Mutational analysis of a nanobody designed against a Hirschia protein

The target was a Hirschia protein containing a regulator of ribonuclease activity B domain, and the sequence used may represent a single domain. The site was an acid-rich surface formed by helices, strands and adjoining loops.

Target sequence: MFNYPDDFDGEMLGHIRDDGSDMDQPMVIDFAIDAHPENIAEKVAAACKTQLATKGYQVEIIEPDPEDPEDDRWSVYCSIHMIPVYEEIVQIQQELHAIAEPLGGAADGWGTYGNAPENN

Starting nanobody, numbered sequentially along the chain: QVQLVESGGGLVQPGGSLRLSCAASGFTLSTYNMGWFRQDPGKEREFVAALRSRFDFTAYADSVKGRFTISRDNAKNTLYLQMNNPKPEDTAVYYCARGIPPSTGLGRESFDYWGQGTQVTVSS

All structures and binding outcomes described here were computational predictions, not measurements. Each candidate was made from, and compared with, the best design up to that point, termed the parent.

(1) Phenylalanine in place of Gly105, in the binder's CDR3, had a negative predicted effect. The glycine had only grazed target Asp7, and the candidate could not be placed reliably on the target. This loop position may have needed glycine's backbone freedom or lacked room for a ring. The parent was kept.

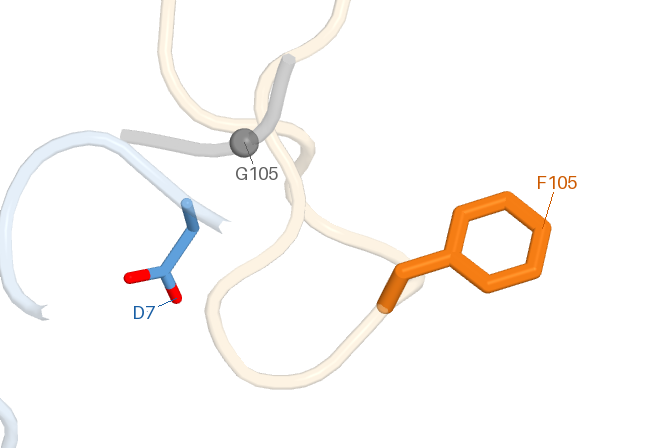
Phenylalanine in place of Gly105, laid onto the parent's pose near target Asp7, with the old side chain gray, the new one orange and target residues blue. In every panel, a dashed line is a polar contact in that particular model; the discussion ignores those that don't recur across predictions.

(2) Glutamate in place of Arg54, in CDR2, left predicted binding about unchanged. The arginine had rested against target Ala32 and formed a salt bridge with Asp108. Glutamate kept the Ala32 contact and hydrogen-bonded to target Tyr77, perhaps offsetting the like charge it brought near Asp108. Binder Asn74 also lost its hydrogen bond to target Glu70. The mutation was not retained.

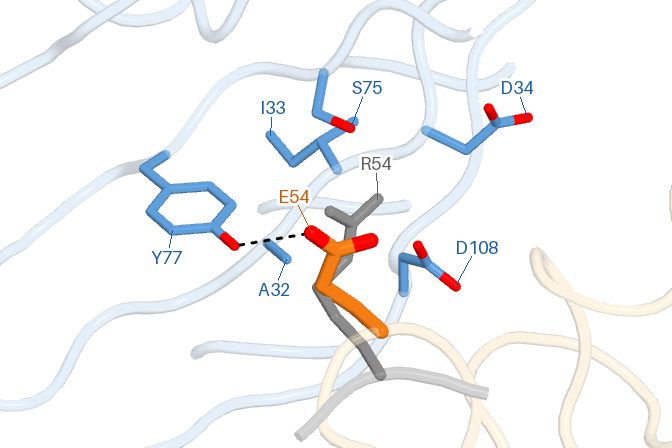
Glutamate in place of Arg54, with target Ala32, Tyr77 and Asp108.

(3) With aspartate in place of Leu51 in CDR2 and leucine in place of Thr104 in CDR3, the candidate underperformed in silico. Leu51 had scarcely reached target Phe8, whereas Thr104 had made a backbone hydrogen bond with Phe8 and a further hydrogen bond to Asp9. No dependable binding mode emerged. Loss of the threonine hydroxyl was a plausible cause, but this candidate alone could not separate the mutations. Both were dropped.

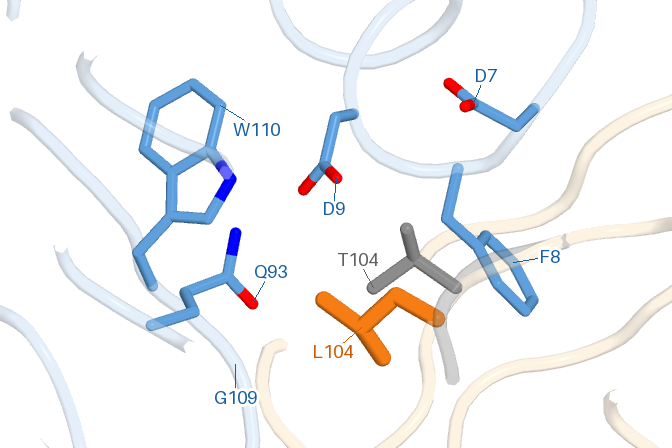
Leucine in place of Thr104, with target Asp7, Phe8 and Asp9.

(4) Tyrosine in place of Phe55, in CDR2, was disfavored by the calculation. The phenylalanine had lain across target Ala32, Tyr77, Gly109, Trp110 and Gly111, and the candidate's position was uncertain. The added hydroxyl may have been difficult to accommodate against this largely nonpolar patch. Phe55 remained.

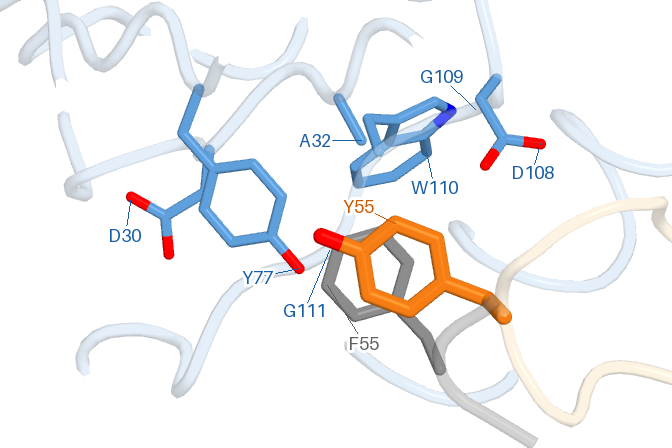
Tyrosine in place of Phe55, with target Ala32, Tyr77 and Gly109 to Gly111.

(5) Arginine in place of Phe57, also in CDR2, gave a predicted loss and was discarded. The ring had nestled among target Phe8, Glu11, Met12 and His15, and no well-defined complex was obtained without it. Although Glu11 offered an opposite charge, a flexible, charged side chain probably could not reproduce this aromatic packing.

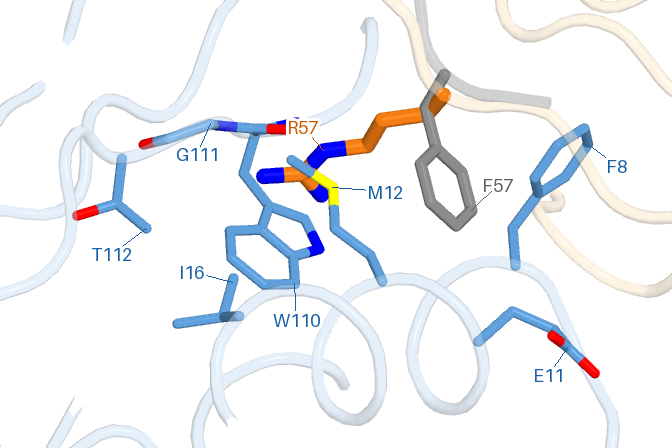
Arginine in place of Phe57, laid onto the parent's pose near target Phe8, Glu11 and Met12.

(6) Aspartate in place of Leu51, this time alone, was predicted to bind more tightly, and the candidate became the parent. Either side chain only brushed target Phe8, so direct contact did not explain the gain. Elsewhere, binder Thr28 met target Arg73, Arg52 met Gly109, and Arg54 hydrogen-bonded to Ser75, while hydrogen bonds from Arg52 to the Trp110 backbone and from Ser53 to Asp108 disappeared. The result pointed to Leu104 as the liability in candidate 3.

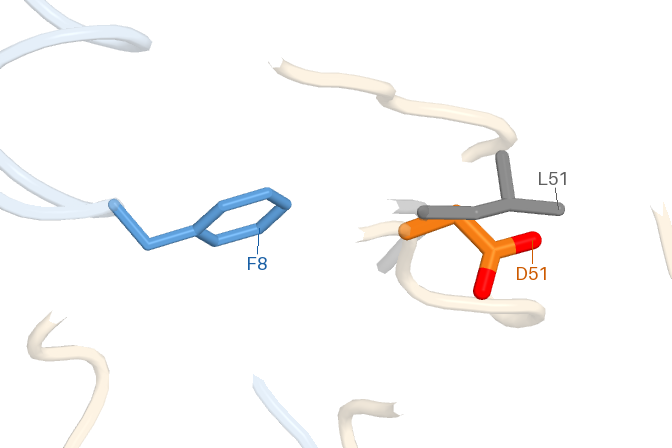
Aspartate in place of Leu51, with target Phe8.

(7) Leucine in place of Ala50, in CDR2, produced a large predicted loss. The alanine had sat at the edge of contact with target Phe8, and the candidate had no reliable fit. Because other binder residues already surrounded Phe8, the larger side chain probably crowded it. Ala50 was kept.

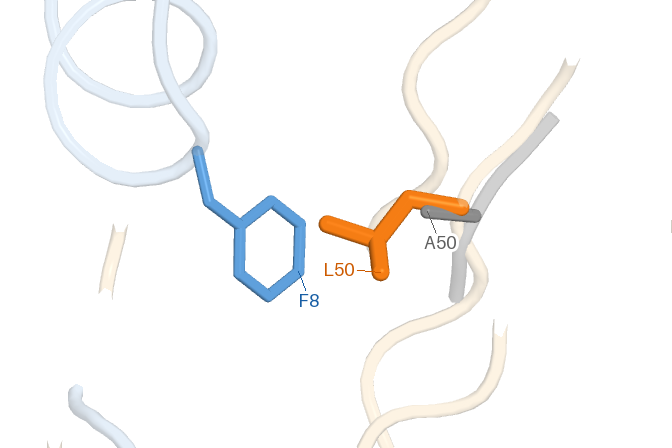
Leucine in place of Ala50, with target Phe8.

(8) Serine in place of Thr104 outperformed the parent in silico and was carried forward. It preserved the packing against target Phe8 and Asp9, the backbone hydrogen bond with Phe8 and the hydrogen bond to Asp9, although binder Arg54 lost its bond to Ser75. The contacts offered no clear reason for the gain. Together with the leucine result, it suggested a preference for a small, hydroxyl-bearing residue.

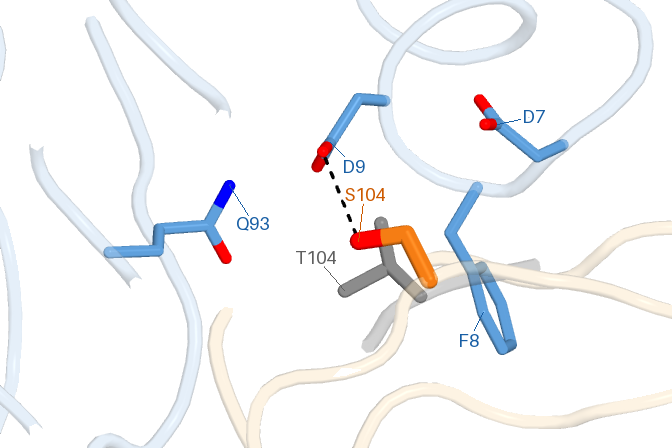
Serine in place of Thr104, with target Asp7, Phe8 and Asp9.

(9) For alanine in place of Pro102, in CDR3, the predicted effect was negative. Proline had leaned on target Gln93, Gln94 and His97 along a helix, whereas alanine reached only His97. Binder Thr28 and Thr31 lost contacts with target Arg73 and Asp34, respectively, while Arg54 regained Ser75 and Ala59 met Phe8 and Glu11. The proline ring likely supplied both packing surface and loop rigidity, and it stayed.

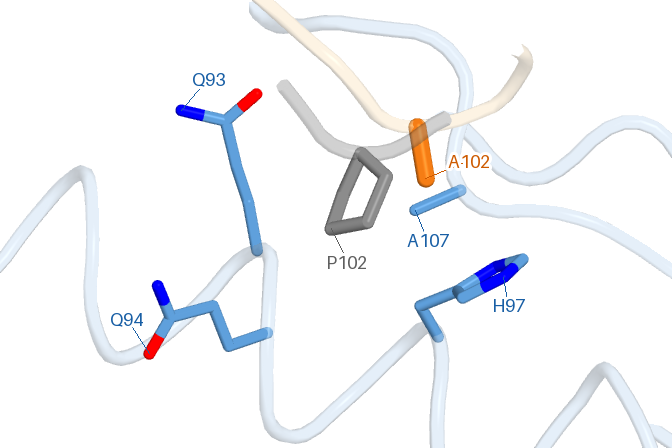
Alanine in place of Pro102, with target Gln93, Gln94 and His97.

(10) Arginine in place of Thr31 in CDR1, combined with isoleucine in place of Phe55, was strongly disfavored by the calculation. Thr31 had touched target Asp34 and Arg73, and Phe55 had covered the strand surface around Trp110. The candidate's placement was unresolved, and the loss could not be assigned to either mutation. The parent was unchanged.

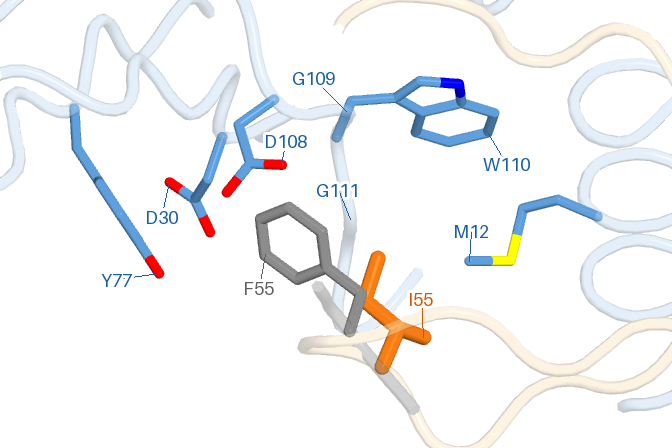
Isoleucine in place of Phe55, with target Tyr77 and Gly109 to Gly111.

(11) A candidate with asparagine in place of Asp51, tryptophan in place of Arg52 and histidine in place of Arg54 was predicted to bind much more weakly. Asp51 had made little contact, but Arg52 had adjoined target Phe8 and Gly109 and formed a salt bridge with Asp9, and Arg54 had formed one with Asp108. No credible complex was found. Exchanging both arginines for rings at an acidic surface may have been responsible, though no mutation was isolated. None was retained.

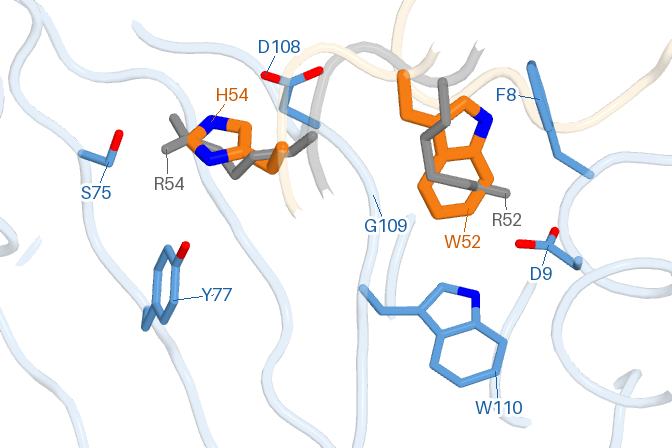
Tryptophan in place of Arg52 and histidine in place of Arg54, with target Phe8, Asp9 and Asp108.

(12) Isoleucine in place of Phe55, on its own, underperformed by a wide margin in silico and was rejected. The candidate lacked a trustworthy binding mode, so this mutation was sufficient to account for the result of candidate 10. In this parent, a shorter, branched side chain apparently could not replace the ring's coverage of target Ala32, Tyr77 and Gly109 to Gly111.

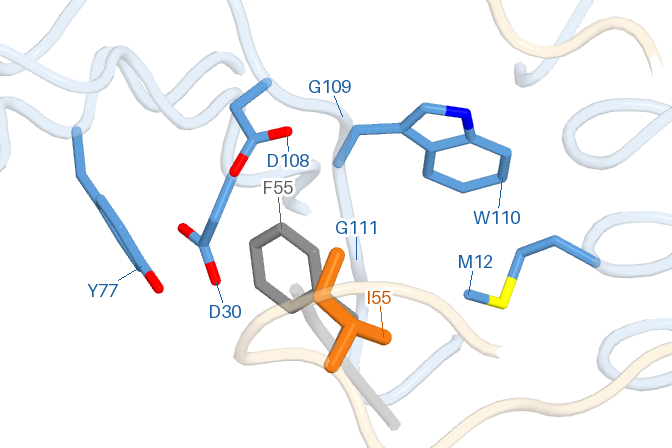
Isoleucine in place of Phe55, with target Tyr77, Gly109, Trp110 and Gly111.

(13) Arginine in place of Thr31, leucine in place of Asp51 and isoleucine in place of Phe55 together gave a predicted gain, and all were carried forward. Arg31 added a salt bridge with target Asp34, despite lying near the like charge of Arg73. Leu51 hardly touched Phe8, and Ile55 had no consistent target contact. Binder Arg52 reached target Met12 and Arg54 bonded to Ser75, while Thr28 lost a hydrogen bond to Arg73.

This candidate differed from candidate 10 only at position 51, so restoring leucine reversed the outcome in this background. Its contacts did not show why, and an indirect effect on CDR2 shape was possible. The Phe55 ring was thus dispensable in this combination.

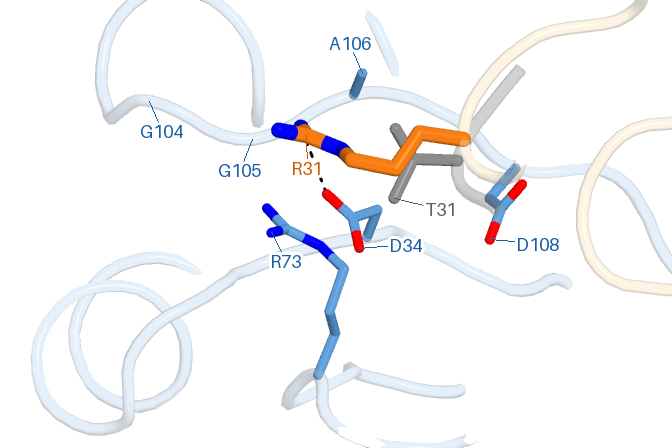
Arginine in place of Thr31, with target Asp34 and Arg73.

(14) Valine in place of Arg54 had a strongly negative predicted effect. The arginine had lain against target Ala32, hydrogen-bonded to Ser75 and paired with Asp108, and the valine candidate could not be positioned with any certainty. Since glutamate had been tolerated in an earlier parent, length and hydrogen-bonding ability may have mattered more than positive charge. Arg54 remained.

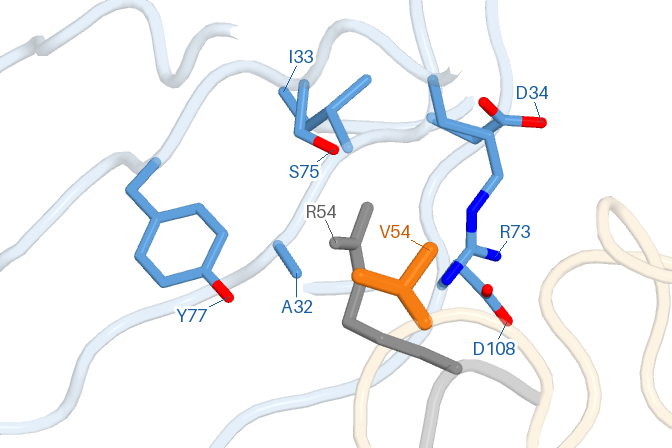
Valine in place of Arg54, with target Ala32, Ser75 and Asp108.

(15) Isoleucine in place of Leu51 together with isoleucine in place of Ala59, both in CDR2, was favored by the calculation, and both mutations were kept. Position 51 still only skimmed target Phe8. Ala59 had been similarly marginal, but Ile59 settled against Phe8 and Glu11. The added packing was a plausible source of the gain, although neither mutation was tested alone.

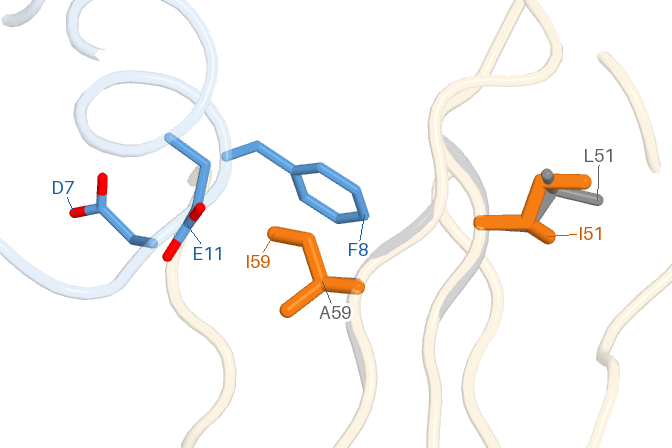
Isoleucine in place of both Leu51 and Ala59, with target Phe8 and Glu11.

Candidate 15 was the best design overall. It differed from the start by Arg31, Ile51, Ile55, Ile59 and Ser104, had a confidently modelled interface, and was predicted to bind far more tightly.

Final sequence: QVQLVESGGGLVQPGGSLRLSCAASGFTLSRYNMGWFRQDPGKEREFVAAIRSRIDFTIYADSVKGRFTISRDNAKNTLYLQMNNPKPEDTAVYYCARGIPPSSGLGRESFDYWGQGTQVTVSS

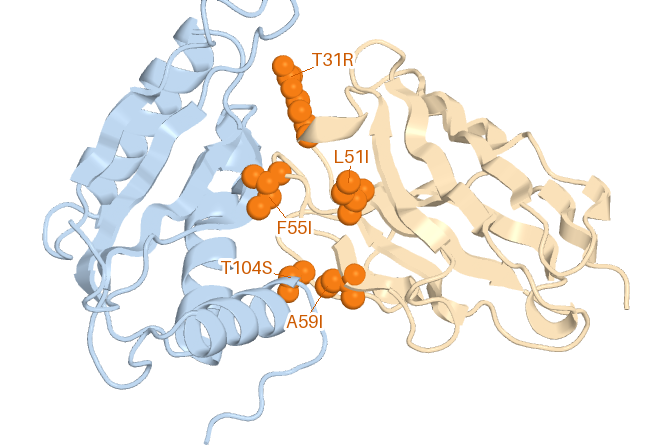
The final complex, with the target pale blue, the binder pale orange and side chains that differ from the start as orange spheres.

The predictions favored a binder that enclosed target Phe8, using Asn33, Ala50, Arg52, Phe57, Ile59, Ser104 and Leu106. Within this group, they preferred a small residue at 50, an aromatic ring at 57 and a small hydroxyl-bearing residue at 104 beside target Asp7 and Asp9, with a larger aliphatic residue apparently suiting 59. Around it, the best design placed proline at 102 against the His97 helix, a long, hydrogen-bonding side chain at 54 near Tyr77 and Asp108, and arginine at 31 opposite Asp34, though that arginine's separate benefit was not established.

The calculations argued against bulk at binder positions 50, 104 and 105, arginine at 57, valine at 54, alanine at 102, tyrosine at 55, and replacing both CDR2 arginines with rings. Positions 51 and 55 were best chosen together, since isoleucine at 55 was favored only in designs with an aliphatic residue at 51.